Scientist: The target is an ABM domain-containing protein from an Acidimicrobiaceae bacterium: MIVLAGNITFDPERSDDMLAAVATVVEATRAEEGCLEYVIAADPLIAGQLNLFERWESDEHLGAHQKADHSRIFQRALGDCGMSGVSIERYDGASVTKLL

The starting binder is a nanobody: QVQLVESGGGLVQPGGSLRLSCAASGFDIEDYENNWYRQVPGQGLEWVTSIIFDFYPTYADSVKGRFTVSRDNPKSTVSLQMNSLKPEDTGVYYCMARQFYHPNYYHWGQGTQVTVSS

Here is the predicted structure of the unmutated complex.
């Protein structure tokens, strides 16, 4: 199980276009084999920041996601919306305990 | 066969310019972060610049404003434009490609020599 977490910054004047692209990629990605969790959300306090949280079953599933058409379309939308920063971390071997 | 081949190195005077090229074959360059490193005599291996996708470059402070990285996806090439070169920029320049989200999947080139000397 692989966890990805982080943030992306973009031109806050492009928020409507950015969030439309987010909705599209999130819908498509959640339908992928091996997608356990996929969240991209606007930060409630920082304009032009997206917060990301993803869980993937395996490297093969994550690799297939990376090559998917909807992932490439989202990459273009990031460029069109003036992506200005990215910080994403990968977590391997995490134990999971459900609390609630 | 996976391969990265650097070219465009050479001897240049201080204040001069060079353009390095890195040709990729055997893999889809769009699936990778592309990087330039340099081996500077007496200083070890040093990160110079990265480009994510074809629109998000980052630079080491020592080269910011002087170097420009770019990527041409259809041509499978990464370029490094080096302006206002200094003797401190002398070294062997390597391109490297690392797969997104998988830090252990990477490829190195053989390197190209850059010499900045009067």
């Amino acid at each position: 199980m692989i966890v990805l977490a982080g943030n992306i910054t973009f031109d806050p004047e492009r928020s409507d276009d950015m969030l439309a692209a987010v909705a599209t990629v999130v819908e498509a990605t959640r339908a992928e084999e091996g997608c356990l969790e996929y969240v991209i959300a606007a930060d409630p306090l920082i304009a032009g920041q997206l917060n990301l949280f993803e869980r993937w079953e395996s490297d093969e599933h994550l690799g297939a996601h990376q090559k998917a058409d909807h992932s490439r379309i989202f990459q273009r939308a990031l460029g069109d919306c003036g992506m200005s920063g990215v910080s994403i971390e990968r977590y391997d071997g995490a134990s999971v305990t459900k609390l609630l | 066969q996976v391969q990265l081949v650097e070219s465009g190195g050479g001897l240049v005077q201080p204040g001069g310019s060079l353009r390095l090229s890195c040709a990729a074959s055997g893999f889809d360059i769009e699936d990778y972060e592309n990087n330039w490193y340099r081996q500077v005599p007496g200083q070890g291996l040093e990160w110079v610049t990265s480009i994510i996708f074809d629109f998000y470059p980052t630079y080491a402070d020592s080269v910011k404003g002087r170097f420009t990285v770019s990527r041409d996806n259809p041509k499978s090439t990464v370029s490094l434009q080096m302006n206002s070169l200094k003797p401190e920029d002398t070294g062997v320049y390597y391109c490297m490609a690392r797969q997104f989200y998988h830090p252990n999947y990477y490829h190195w080139g053989q390197g190209t020599q850059v010499t900045v000397s009067s």

How does it sit on the target?

Colleague: The structures and effects on binding all come from prediction, so they are plausible estimates rather than measurements. Numbering runs sequentially along each chain, without an antibody scheme.

In the binder's CDR1, D28 and D31 form salt bridges with target R72, and D31 also meets target Q66 and K67. In CDR2, F53 and F55 lie against target Q75 and M83, with F55 reaching the helical L78 and G79, while Y56 covers target M83 through V86. In CDR3, F100 rests on target Q66, and H102 hydrogen-bonds to target D59. Binder Y101 nestles against target L4, L62 and I88 and makes a backbone hydrogen bond with R90.

Scientist: What does R98Q/F100W do in the first trial?

Colleague: It ranks about the same, so the parent sequence, meaning the best design so far, stays as it is. Binder position 98 has no lasting target contact with either residue. The larger ring at 100 trades target Q66 for I88, and binder D31 gains a salt bridge with target K67, without a net benefit.

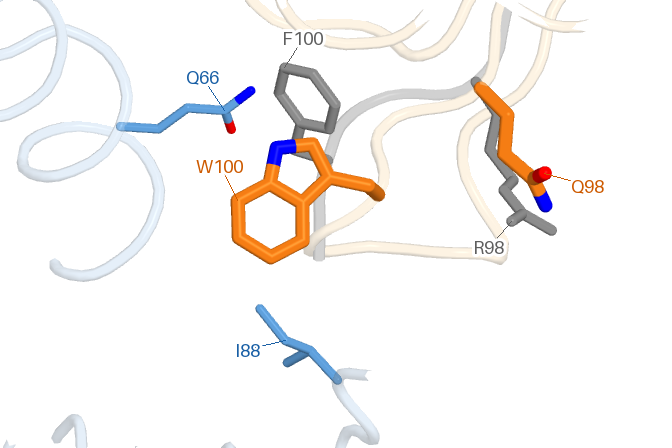
R98Q/F100W near target Q66 and I88, with old side chains gray, new ones orange and target residues blue. These views use one predicted model apiece and draw its polar contacts as dashes; only those that persist from model to model count as bonds in the text.

Scientist: How about E30R/Y56I?

Colleague: Predicted binding is far weaker, and the binder can no longer be placed reliably. Isoleucine lacks the broad ring that covers target M83 through V86, and arginine at binder position 30 could repel target R72, which the glutamate grazes. Either change could be responsible.

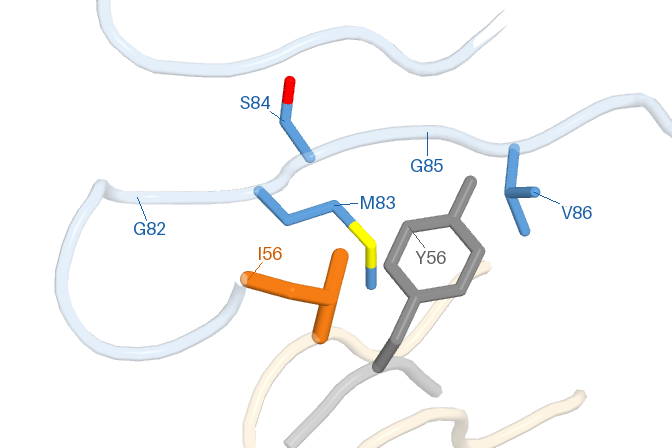
Y56I beside the target stretch from G82 to V86.

Scientist: And N34M?

Colleague: The ranking is essentially unchanged, and the change is dropped. Neither asparagine nor methionine at this CDR1 position engages the target steadily. A hydrogen bond appears between binder H102 and target R90, with no evident advantage.

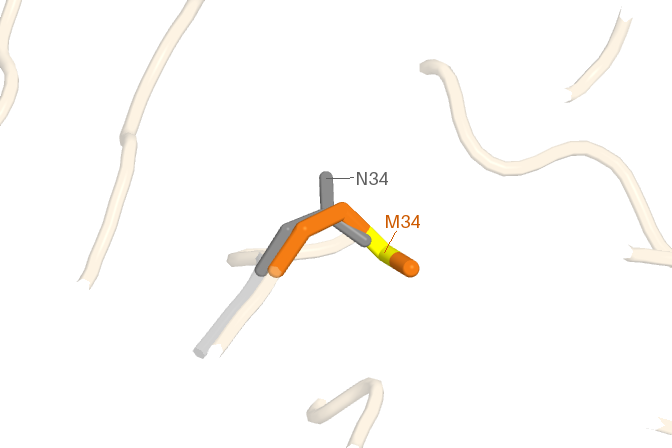
N34M, with no target residue near enough to draw.

Scientist: What happens with F53Y?

Colleague: The calculation strongly disfavors it. Phenylalanine fits against target Q75 and M83, whereas the tyrosine variant has no dependable placement. Only a hydroxyl is added, which suggests that this spot lacks the room or a hydrogen-bond partner for it.

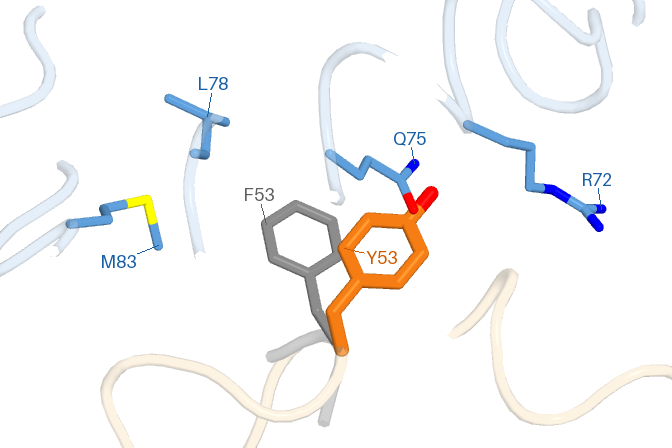
F53Y laid onto the earlier pose, with target R72, Q75, L78 and M83.

Scientist: And the same substitution in CDR3, F100Y?

Colleague: That ranks higher and becomes the parent sequence. Both rings lean on target Q66, so the contacts do not explain the gain. A hydroxyl may simply suit the polar surroundings of that glutamine while the ring keeps its place.

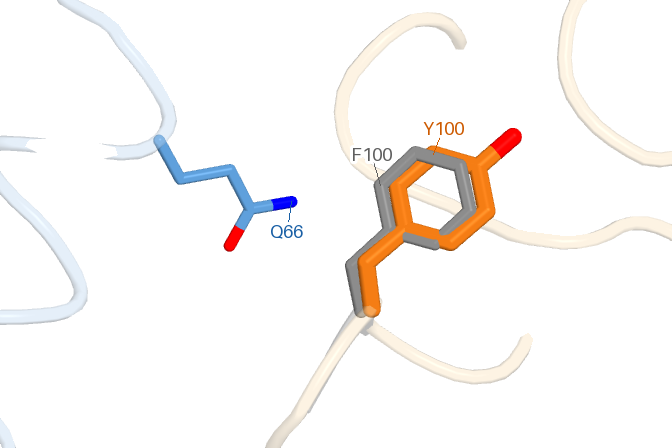
F100Y next to target Q66.

Scientist: From that parent, what does F53G/Y100T do?

Colleague: By the model, it is far less likely to bind. Glycine removes the side chain that meets target Q75 and M83, threonine removes the ring on target Q66, and the pose becomes uncertain. This trial cannot separate the two losses.

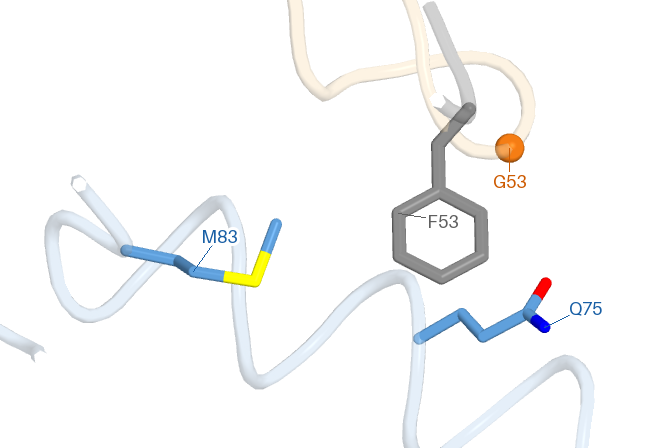
F53G with target Q75 and M83.

Scientist: What about F53T alone?

Colleague: It ranks far lower, with no trustworthy arrangement of the complex. Threonine is short, branched and partly polar, so it probably cannot span target Q75 and M83 as the phenyl ring does.

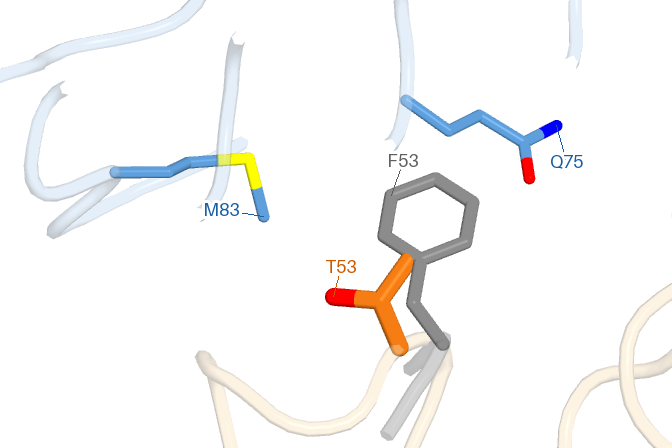
F53T laid onto the earlier pose, beside target Q75 and M83.

Scientist: How does Y56V/Y100D fare?

Colleague: The pair is predicted to impair binding severely. In the parent sequence, binder Y56 lies along target M83 through V86 and hydrogen-bonds to the backbone of S84. Valine has neither that reach nor the hydroxyl, and aspartate puts a charge where a ring meets target Q66. Either could account for the unsettled pose.

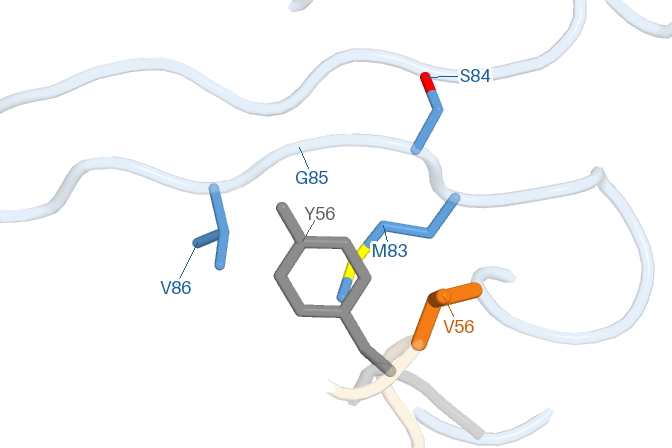
Y56V laid onto the earlier pose, along target M83 through V86.

Scientist: What comes of E30P/Y101Q?

Colleague: Predicted binding is much weaker, and the placement is unclear. Binder E30 forms a salt bridge with target R72 in the parent sequence, which proline cannot do. Glutamine at 101 offers a polar amide to the hydrophobic target residues L4, L62 and I88. Both losses are plausible causes.

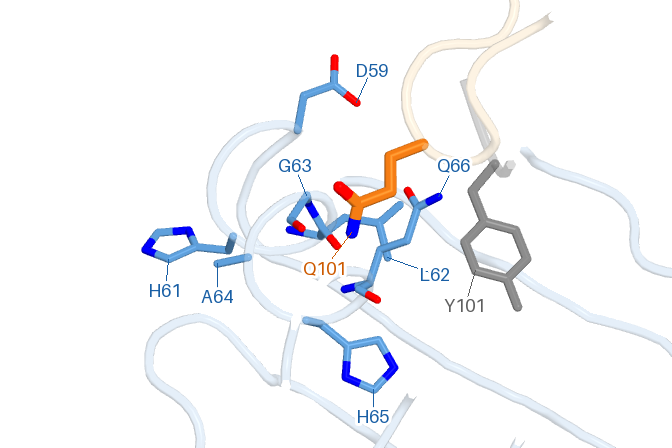
Y101Q laid onto the earlier pose, near target D59 and H61 through Q66.

Scientist: And Y56T by itself?

Colleague: It is heavily disfavored by the calculation, which finds no reliable pose. Threonine keeps a hydroxyl, but on a side chain probably too short to reach the backbone of target S84 or cover the neighboring strand. Changing this tyrosine alone is enough to cause the drop.

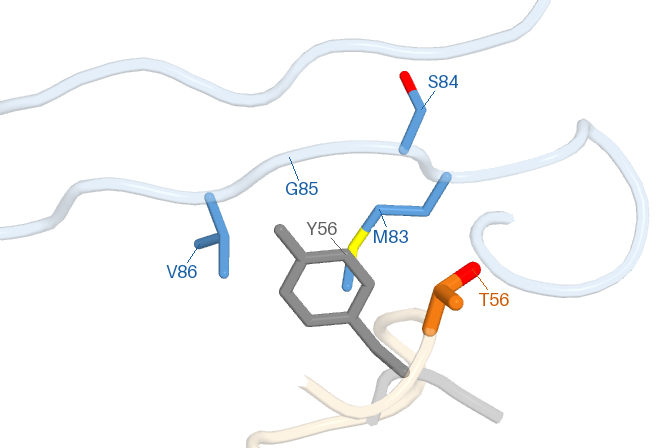
Y56T laid onto the earlier pose, with target M83 through V86.

Scientist: What does I52P/Y56W give?

Colleague: A far lower ranking, with the binder's position in doubt. Tryptophan is aromatic, but bulkier and without the hydroxyl that bonds to target S84. Proline replaces an isoleucine that only brushes target V86, yet it might distort CDR2, so tryptophan cannot take the blame alone.

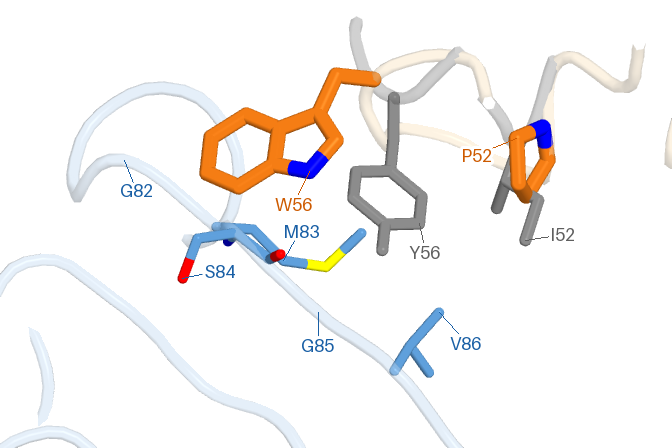
I52P/Y56W laid onto the earlier pose, beside target G82 through V86.

Scientist: How about F53H/Y100E?

Colleague: This variant is much less likely to bind, according to the model. A more polar ring replaces the phenyl against target Q75 and M83, and a flexible acid replaces the tyrosine on target Q66. No convincing pose remains to show which matters more.

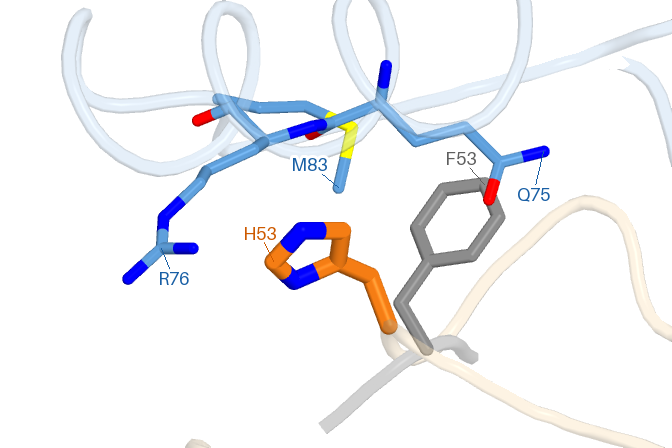
F53H near target Q75, R76 and M83.

Scientist: And F53H with Y100 left in place?

Colleague: It also ranks far lower, again without a clear placement, so the histidine suffices for a large loss. A flat ring is apparently not enough. The surface formed by target Q75 and M83 seems to prefer a nonpolar one.

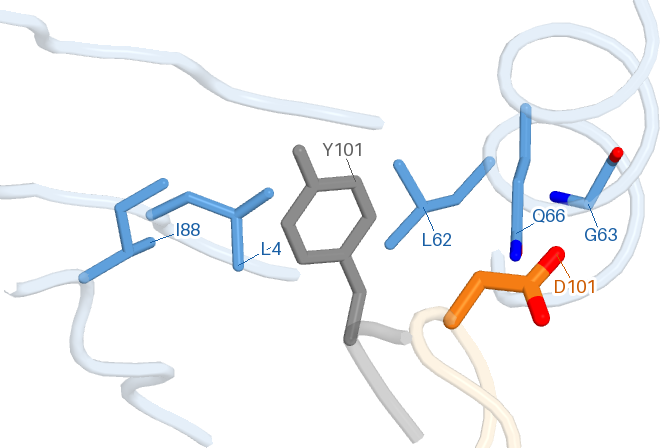
Y101D laid onto the earlier pose, with target L4, L62, G63, Q66 and I88.

Scientist: To keep the trials in order, Y101D comes before that single histidine change. What is its outcome?

Colleague: Y101D is predicted to impair binding greatly, and its pose is unresolved. Tyrosine covers target L4, L62 and I88, whereas a short, charged aspartate would probably be costly to bury there. It is dropped, as is the lone F53H that follows it.

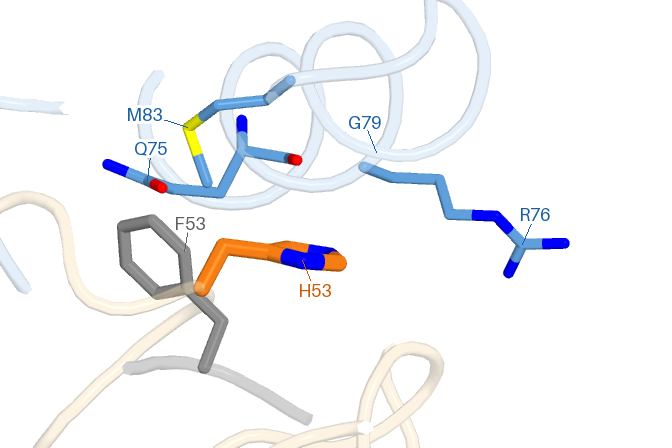
F53H with target Q75, R76, G79 and M83.

Scientist: What does Y56R do?

Colleague: Predicted binding becomes far weaker. Arginine is long and can donate hydrogen bonds, yet the binder finds no secure position. Its charge and flexibility presumably make it a poor substitute for a ring lying along target M83 through V86.

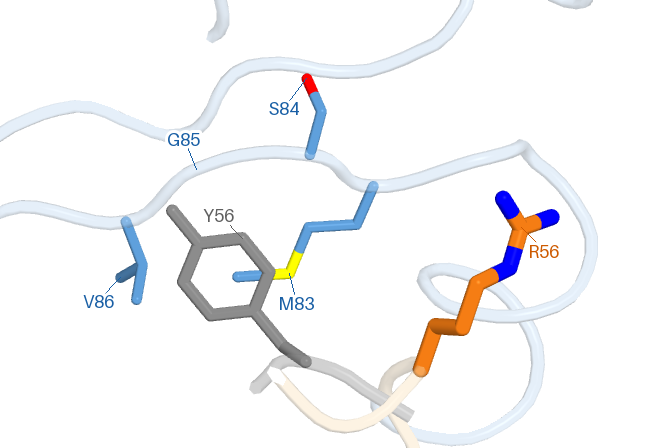
Y56R alongside target M83 through V86.

Scientist: And Y101G?

Colleague: The calculation disfavors it sharply and leaves the pose uncertain. Glycine could in principle keep the backbone hydrogen bond with target R90, but it offers nothing to L4, L62 and I88. Together with the aspartate result, this points to the importance of the tyrosine side chain, though extra loop flexibility may contribute.

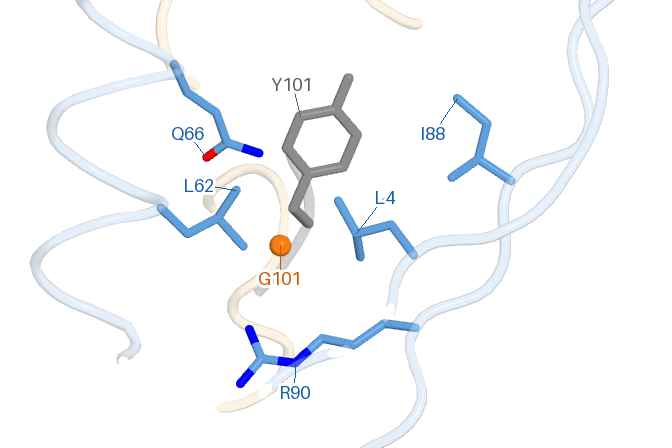
Y101G with target L4, L62, Q66, I88 and R90.

Scientist: How does F53Q turn out?

Colleague: It ranks much lower and cannot be placed with confidence. Glutamine has reasonable length but no broad nonpolar face for target Q75 and M83. As with tyrosine, threonine and histidine, the likely problem is a mismatch of shape or polarity.

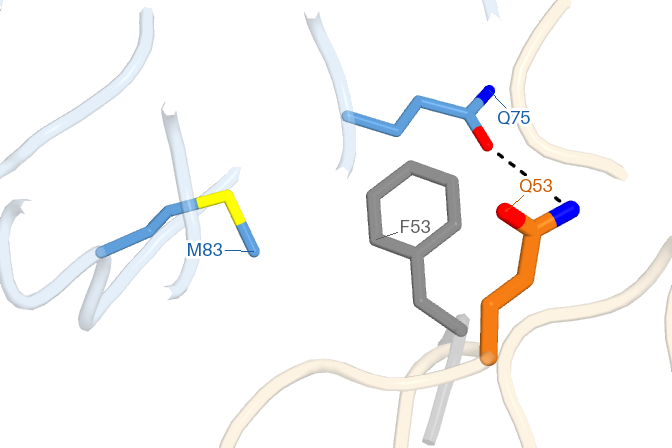
F53Q beside target Q75 and M83.

Scientist: What about Q99N/H102N?

Colleague: The pair is predicted to improve binding and joins F100Y in the parent sequence. Binder Q99 only skims target Q66, while the shorter N99 hydrogen-bonds to it. At 102, asparagine gives up histidine's hydrogen bond and close fit with target D59, keeping light contact with D59 and R90. The new bond may outweigh that loss, but neither change is tested alone.

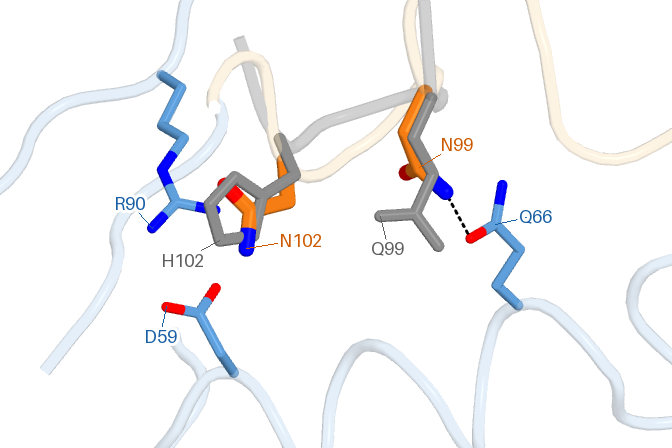
Q99N/H102N with target D59, Q66 and R90.

Scientist: And I52L?

Colleague: It is favored by the calculation and carried forward. Isoleucine brushes target V86, and leucine lightly touches both M83 and V86. Elsewhere, binder Y100 sits against target Q66 and gains a hydrogen bond to Q75, while binder N102 gains one to target D59. With so little direct contact, leucine may act by letting the loops settle differently.

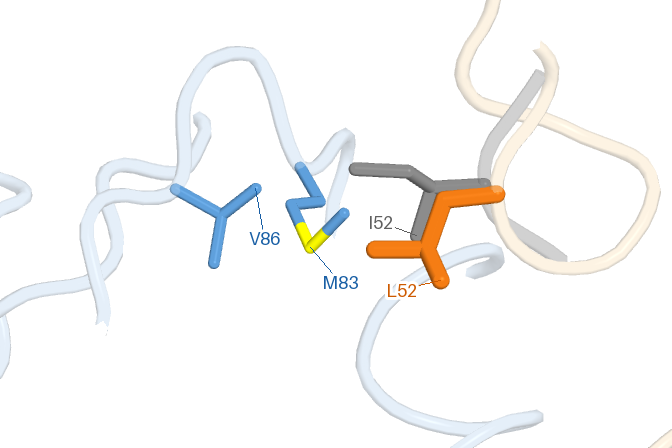
I52L near target M83 and V86.

Scientist: Which design is best overall?

Colleague: The one carrying I52L/Q99N/F100Y/H102N, which ranks far higher than the start and has a confidently predicted interface: QVQLVESGGGLVQPGGSLRLSCAASGFDIEDYENNWYRQVPGQGLEWVTSILFDFYPTYADSVKGRFTVSRDNPKSTVSLQMNSLKPEDTGVYYCMARNYYNPNYYHWGQGTQVTVSS

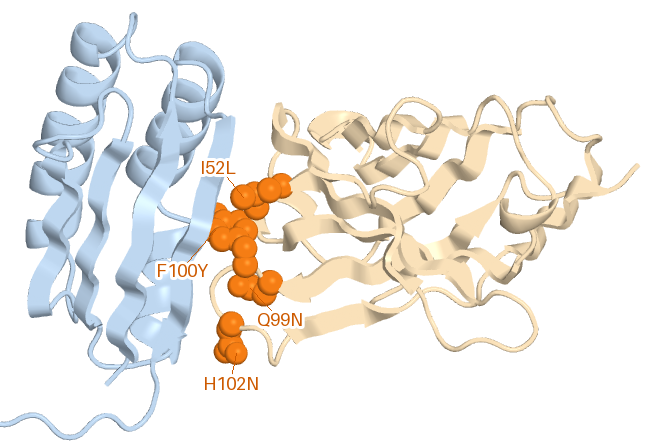
The final complex, with the target pale blue, the binder pale orange and side chains that differ from the start as orange spheres.

Scientist: So what does this target want from a binder?

Colleague: The predictions favor an aromatic core on the binder: phenylalanine at 53 against target Q75 and M83, tyrosine at 56 along target M83 through V86, and tyrosine at 101 against target L4 and L62. Binder F55 shares this surface, though no trial tests it.

Around that core, the favored design is polar. Binder D28 and D31 pair with target R72, and D31 also with K67. Binder N99, Y100 and N102 hydrogen-bond to target Q66, Q75 and D59, respectively. At the lightly contacting position 52, leucine is preferred to isoleucine.

The predictions argue against small, charged or nonaromatic polar replacements at binder positions 53, 56 and 101, and against even histidine or tyrosine at 53. The predicted gains come from modest changes beside those anchors.